The binder covers a mixed surface on its target, a DUF7832 domain-containing protein from Streptococcus. One side offers a tryptophan and several polar side chains near the N-terminus. The other offers an acidic helix that runs into a loop, with valine, leucine, proline and tyrosine side chains available for packing.

Target sequence: MTVENRLLDKADWYFENALTNYLHSYSLQKEELTQKDYREIYRWAVNHIGFFVTWLIQHDAKEMMSPDEETVFQSVKNEQTLGVDYLLDWCDGKLGTMDITKDFQAFVNDYYEHQYMDDYSEFVVYDLYDLPLEFLGSWEDYHQFAPVIDQAYAHYLAGKRFH

The starting design is a helical minibinder of 87 residues: EDEEERRRRNGQALNNIIAFLYKNGISSEKIKEILRRLFDYMRGEDDLGDDDFFDALAEDFGLDEMSDEALEELRELVLDFFDRRRQ

The predicted pose of the binder on its target:
């Protein structure tokens, strides 16, 4: 069990689906897309990762990879910047085991790999009345969602395993 | 086996259903209703078998107007989604 270097998730895995959803939602052709459009497509592609990264930051469970991140990291913690935008601008749209503090690595490796996407997608559809991969959550949306991860973590501490 | 490739596949079953429905001209509002029906089934709201459930879903939402090939592809995506959630 190495502590590190395992990729858990990344934007590139979802980009084509988000692109398709974006083109359909706005009745656009790919050739019409601007840089601003691509930024929004990437936000749609990673909102599920961004919500999880936000949870990690709010629980002191996210490692900063560089001291240069300190200002934006605190901006996320203070709810002035979306975790999605921190993820895209500072984490290359990726979540890996090195992004997670040692105390949380076992939980995240288990929950994220086996159940997180199901919990996220179900919540977005049922509780937010929206669709994954065409949704960018506000801080208010995050606060409604965070108890889903809180509950998974509490169950993990009580002995539940998700694999 | 490639952990990254497995991870990629595991995270996308529902998303592939959504993309396929859009590709076949289904509106976002109807997609939301279809997905809620899938989750209701998974929660035990319905005691049909998977294939009988899919047939009812397709009839109720008018999806049988899709080509036979497209409808069969959707069935495979939905059944794959069910299988992955039951693991």
């Amino acid at each position: 069990m190495t502590v590190e270097n395992r990729l858990l998730d990344k934007a590139d895995w979802y980009f084509e689906n988000a692109l398709t959803n974006y083109l359909h939602s706005y009745s656009l052709q790919k050739e019409e897309l601007t840089q601003k459009d691509y930024r929004e497509i990437y936000r749609w592609a990673v909102n599920h990762i961004g919500f999880f990264v936000t949870w990690l930051i709010q629980h002191d469970a996210k490692e900063m990879m560089s001291p240069d991140e300190e200002t934006v990291f605190q901006s996320v913690k203070n709810e002035q910047t979306l975790g999605v935008d921190y993820l895209l601008d500072w984490c290359d749209g990726k979540l890996g085991t090195m992004d997670i503090t040692k105390d949380f690595q076992a939980f995240v490796n288990d929950y994220y790999e086996h159940q997180y996407m199901d919990d996220y997608s179900e919540f977005v559809v049922y509780d937010l009345y929206d669709l994954p991969l065409e949704f960018l959550g506000s801080w208010e949306d995050y606060h409604q969602f965070a108890p889903v991860i809180d509950q998974a973590y509490a169950h993990y501490l009580a002995g539940k395993r998700f694999h | 086996e490639d952990e990254e490739e497995r991870r990629r596949r595991n995270g996308q079953a529902l998303n592939n259903i959504i993309a396929f429905l859009y590709k076949n001209g289904i509106s976002s509002e109807k997609i939301k209703e279809i997905l809620r029906r899938l989750f209701d089934y998974m929660r035990g709201e319905d005691d049909l078998g998977d294939d009988d459930f899919f047939d009812a879903l397709a009839e109720d939402f008018g999806l049988d107007e899709m080509s036979d090939e497209a409808l069969e592809e959707l069935r495979e995506l939905v059944l794959d989604f069910f299988d992955r959630r039951r693991q």

Every structure and every effect on binding described here is computed, not measured. Each trial makes its swaps in the working design, the best binder so far.

Trial 1 makes Q12N/L14Y/L35R. In the binder's first helix, Gln12 hydrogen-bonds to the target's Trp13 backbone and Asn17 and rests on its Tyr14, while Leu14 grazes target Ser121 and Pro132. In the second helix, Leu35 lies against target Val125 and Leu131. Predicted affinity falls sharply, and no reliable binding arrangement emerges. Placing arginine's charge against nonpolar side chains is a plausible cause, though the shorter Asn12 or bulkier Tyr14 on the binder could contribute.

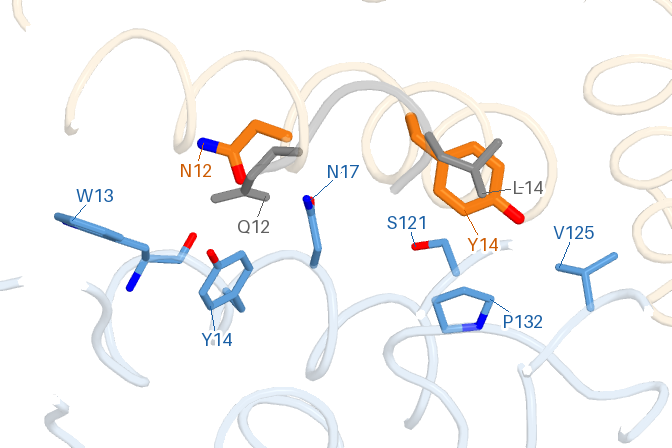
Q12N and L14Y, with old side chains in gray and new ones in orange, beside target residues in blue, including Trp13, Asn17, Ser121 and Pro132. In every panel, a dashed line is a polar contact in that particular model; a bond that most other predictions lack is treated as absent in the text.

Trial 2 is A19Y/F39H. Ala19, in the first helix, only brushes target Asn17 and Asn21, whereas Phe39, in the second, sits against target Glu122, Val125 and Tyr126. The pair scores far below the working design, and the complex is too uncertain for its contacts to be read. Tyrosine may crowd the asparagines, or histidine may be too polar to replace the phenyl ring.

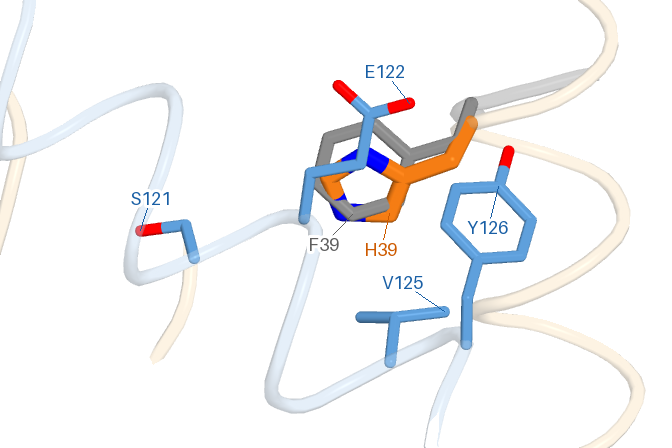
F39H beside target Ser121, Glu122, Val125 and Tyr126.

Trial 3 puts two aromatics in the first helix, R7Y/R8F. Both arginines contact target Trp13, and Arg7 also touches target Leu8 and hydrogen-bonds to its backbone. Predicted binding is essentially unchanged. Tyr7 lies on target Trp13 and bonds to its backbone, while binder Gln12 loses that bond and Phe8 finds no stable partner. The gains and losses may cancel.

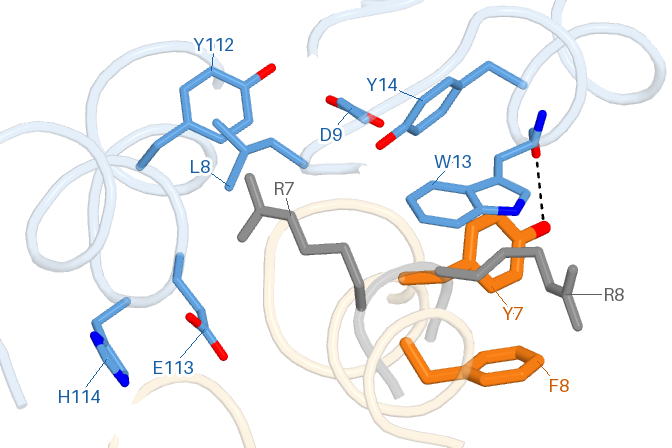
R7Y and R8F near target Leu8, Trp13 and Glu113.

Trial 4 combines R8L/I18F/S28N. In the first helix, Arg8 contacts target Trp13 and Ile18 target Pro132. In the second, Ser28 just reaches target Leu131 and Glu134. These swaps are predicted to weaken binding greatly. Phe18 meets target Asn21 and Leu131 instead of the proline, Asn28 hydrogen-bonds to target Glu134, and Leu8 holds no lasting contact. Binder Glu3 and Glu4 also let go of target Arg6 and Trp13, respectively. The larger ring may displace the helix, but its effect is not isolated.

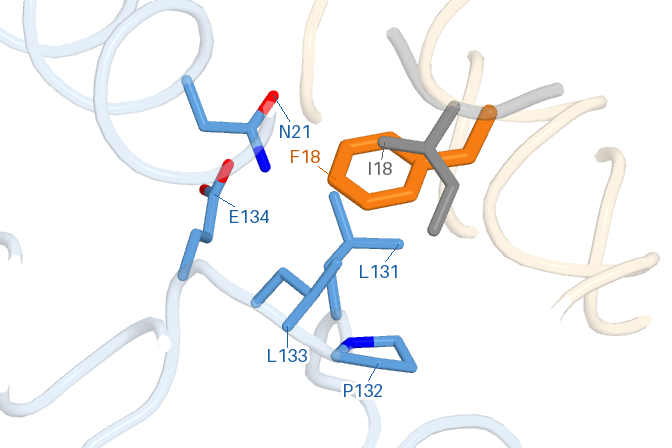
I18F among target Asn21, Leu131 and Pro132.

Trial 5, E3M/R85F, replaces two charges. Glu3 in the first helix forms a salt bridge with target Arg6 but sits near the like-charged target Glu113, and Arg85 in the fourth pairs with target Asp118 and Glu122. The variant scores about level with the working design. Met3 skims target Glu113, Phe85 leans on target Glu122, and binder Arg6 loses its bridge to target Glu113. These ion pairs may add little net stability, as is common where water competes for the charges.

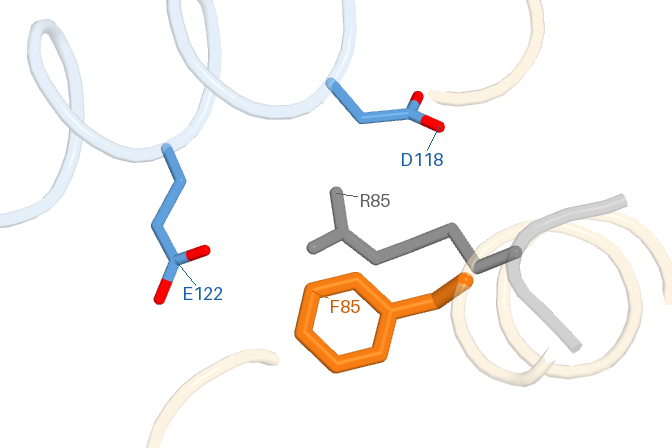
R85F beside target Asp118 and Glu122.

Trial 6 makes L35M/R43L in the second helix. Leu35 covers target Val125 and Leu131, and Arg43 bridges to target Glu122 while lying against target Tyr126. Predicted affinity holds about steady. Methionine keeps both nonpolar contacts, and Leu43 keeps the tyrosine but gives up the bridge. A flexible hydrophobic chain seems a fair substitute at position 35, and new first-helix contacts with target Thr20 and His24 may offset the lost charge pair.

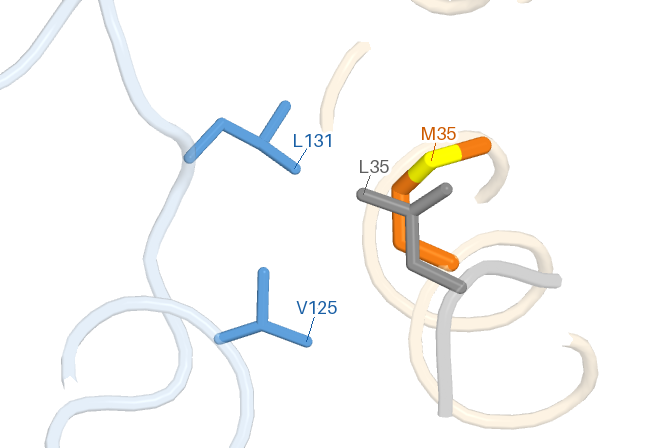
L35M beside target Val125 and Leu131.

Trial 7 is R8F/K32M. Arg8 touches target Trp13. Lys32, in the second helix, runs along target Tyr129, Asp130 and Leu131 and hydrogen-bonds to the backbone of that tyrosine. The pair is predicted to impair binding. Both new residues preserve the packing, but methionine cannot donate the hydrogen bond, and binder Glu3 and Glu4 again lose target Arg6 and Trp13. Since R8F is tolerated in trial 3, albeit with a different partner, suspicion falls on the missing lysine amine.

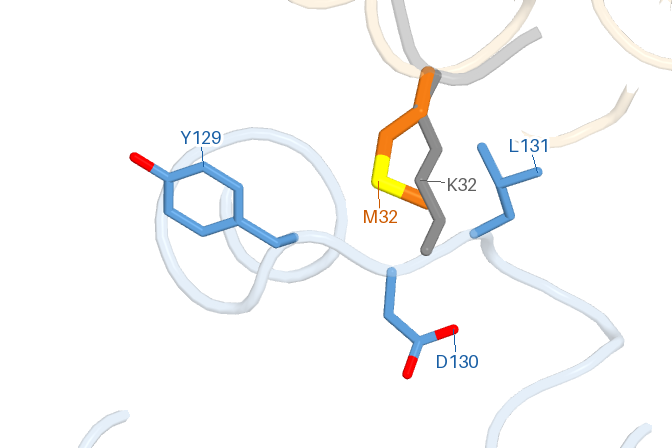
K32M alongside target Tyr129, Asp130 and Leu131.

Trial 8 shortens three side chains with R7A/E29A/I31V. Arg7 contacts target Leu8 and Trp13. In the second helix, Glu29 has no regular partner and Ile31 touches target Leu131. There is little predicted change. Ala7 contacts target Glu113, Ala29 stays off the interface, and Val31 still reaches the leucine, suggesting that the longer chains are dispensable.

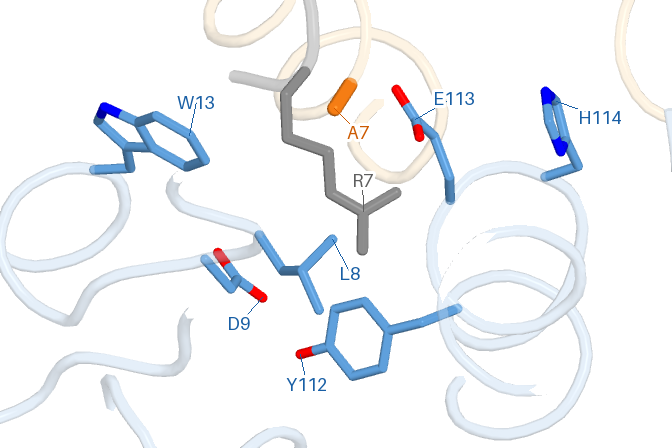
R7A near target Leu8, Trp13 and Glu113.

Trial 9 introduces Q12L/I31W, where Gln12 hydrogen-bonds to target Trp13 and Asn17 and Ile31 meets target Leu131. Predicted affinity falls steeply, with no dependable placement of the binder. Leucine has no amide for hydrogen bonding, and tryptophan may be too large for a site that accepts isoleucine or valine. Either could be responsible.

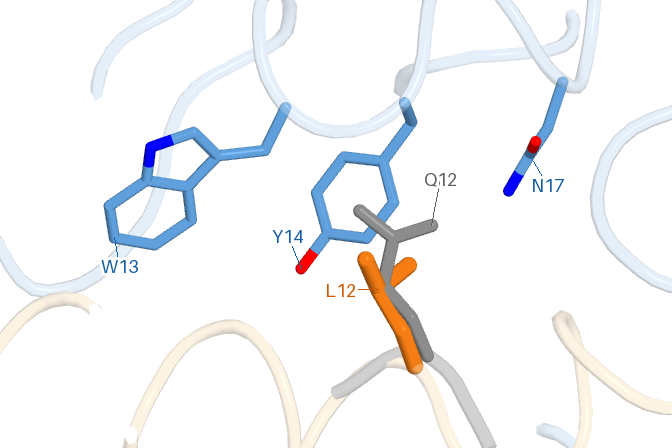
Q12L beside target Trp13, Tyr14 and Asn17.

Trial 10 makes K23E/F81Y. Lys23, in the first helix, grazes target His24, and Phe81, in the fourth, has no consistent target contact. The pair is predicted to improve binding, and both swaps enter the working design. Glu23 has no stable partner here and Tyr81 only brushes target Asp118, so their own contacts do not explain the gain. Elsewhere, binder Phe39 adds contact with target Ser121 and the backbone of binder Asp40 bonds to target Tyr126, perhaps reflecting a better-seated second helix.

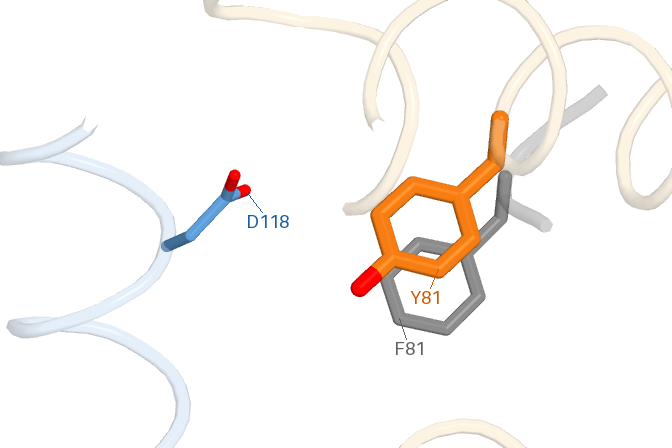
F81Y near target Asp118.

Trial 11 applies E4I/K32Y to this updated design. Glu4, in the first helix, rests on target Leu7 and Trp13, and Lys32 bonds to the target's Tyr129 backbone. The variant scores below the working design. Ile4 makes no lasting contact, while Tyr32 stays against the loop but bonds to the backbone of target Val125 instead. As in trial 7, losing the lysine's bond may matter, although the lost Glu4 packing could also count.

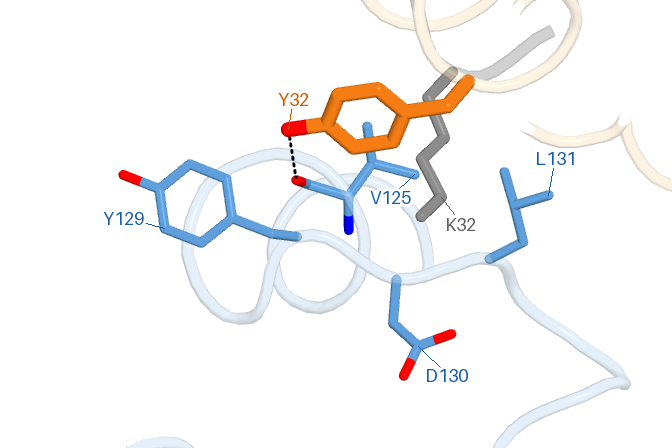
K32Y among target Val125, Tyr129, Asp130 and Leu131.

Trial 12, R36Q/D40L, alters two second-helix neighbors of target Tyr126: Arg36 lies against it and Asp40 hydrogen-bonds to it. Predicted binding stays much the same. Leu40 hardly reaches the tyrosine, but Gln36 contacts both it and target Val125, and bonds to it through the binder backbone. One position may compensate for the other.

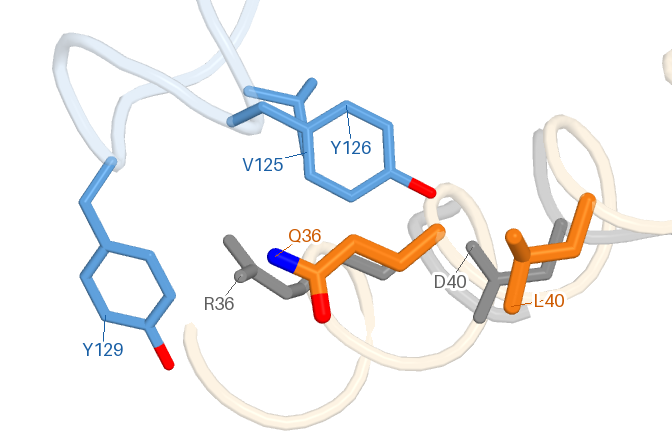
R36Q and D40L near target Val125, Tyr126 and Tyr129.

Trial 13 combines Q12M/F39Y/R43N. Gln12 engages target Trp13, Tyr14 and Asn17, Phe39 sits among target Ser121, Glu122, Val125 and Tyr126, and Arg43 bridges to that glutamate. The set is predicted to impair binding severely. Met12 retains only the contact with target Tyr14. Tyr39 bonds to the backbone of target Glu122 but leaves the serine, and Asn43 trades the salt bridge for a hydrogen bond. Because Arg43 is replaceable in trial 6, the lost glutamine amide or the added ring hydroxyl is the likelier cost.

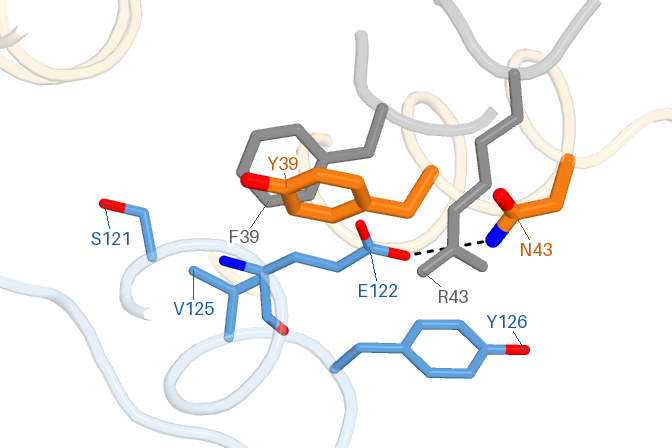
F39Y and R43N beside target Ser121, Glu122, Val125 and Tyr126.

Trial 14 is N15Q/F39H. Asn15, in the first helix, touches target Leu133, and Phe39 lies on the target's acidic helix. Predicted affinity falls a long way. Gln15 now bonds to target Ser121 and contacts target Pro132, while His39 keeps only target Tyr126 and binder Leu35 loses target Leu131. Together with trial 2, this suggests that histidine fills the phenylalanine site poorly, though neither trial tests it alone.

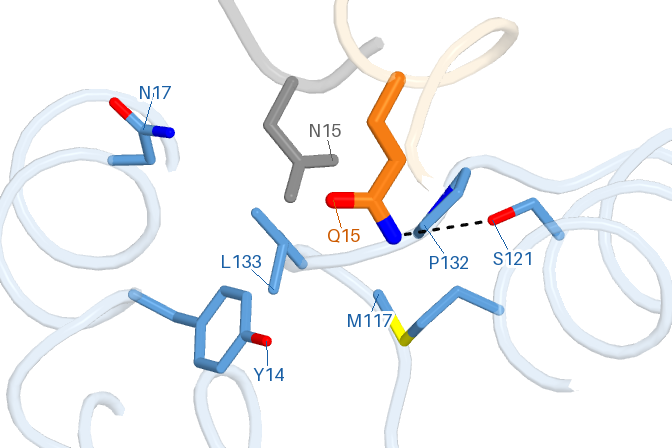
N15Q among target Asn17, Ser121, Pro132 and Leu133.

Trial 15 makes R7L/R8K/A19S in the first helix. In the working design, Arg7 bonds to the target's Leu7 backbone, touches its Leu8 and Trp13, and pairs with its Glu113, but lies near the positive target Arg6. Arg8 contacts target Trp13, and Ala19 grazes target Asn17. The swaps are predicted to strengthen binding, and all three are kept. Binder Leu7 lies against target Trp13 and Glu113, and Lys8 retains the tryptophan contact. Ser19 hydrogen-bonds to target Asn17 and Asn21 and touches target Thr20. Binder Glu4 also gains a bridge to target Lys10, and binder Asn16 a bond to target Asn17. A small hydroxyl plausibly suits this polar patch, but the credit cannot be divided among the swaps.

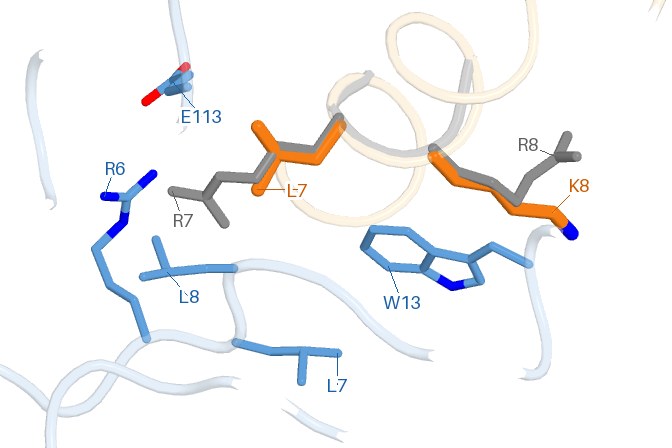
R7L and R8K near target Arg6, Leu7, Leu8, Trp13 and Glu113.

The best design overall carries R7L/R8K/A19S/K23E/F81Y. It scores far above the start, and its interface is modelled with confidence.

Final sequence: EDEEERLKRNGQALNNIISFLYENGISSEKIKEILRRLFDYMRGEDDLGDDDFFDALAEDFGLDEMSDEALEELRELVLDYFDRRRQ

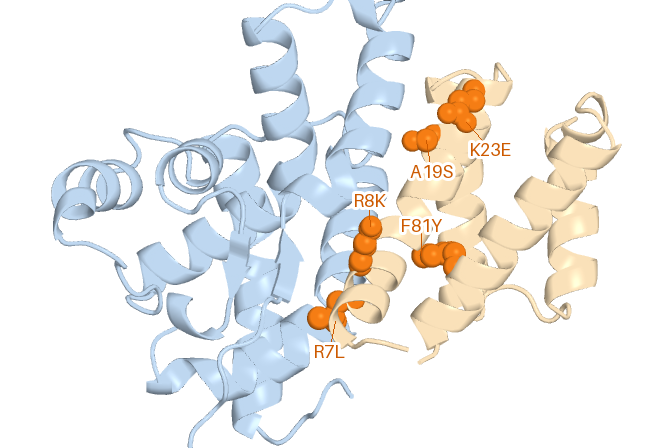
The final complex, with the target in pale blue, the binder in pale orange and side chains that differ from the start as orange spheres.

The predictions favor a binder whose second helix lays nonpolar side chains over target Val125, Tyr126 and Leu131: phenylalanine at position 39, leucine or methionine at 35, and isoleucine or valine at 31. Beside them, lysine at 32 supplies a hydrogen bond to the target's loop backbone. On the first helix they favor glutamine at 12 by target Trp13, isoleucine at 18 on target Pro132, and a small residue such as serine at 19 facing the target's asparagines. Binder Leu7 and Lys8 suit the tryptophan patch, and Glu23 and Tyr81 are favored as a pair for reasons that remain unclear. Binder Tyr22 contacts target Asn21, His24 and Glu134, but is never varied.

Binder positions 3, 36, 40, 43 and 85 appear more forgiving. The swaps to avoid, each judged only in combination with others, are large aromatics at 14, 18, 19 or 31, a charge at 35, a more polar ring at 39, and replacement of Gln12 or Lys32.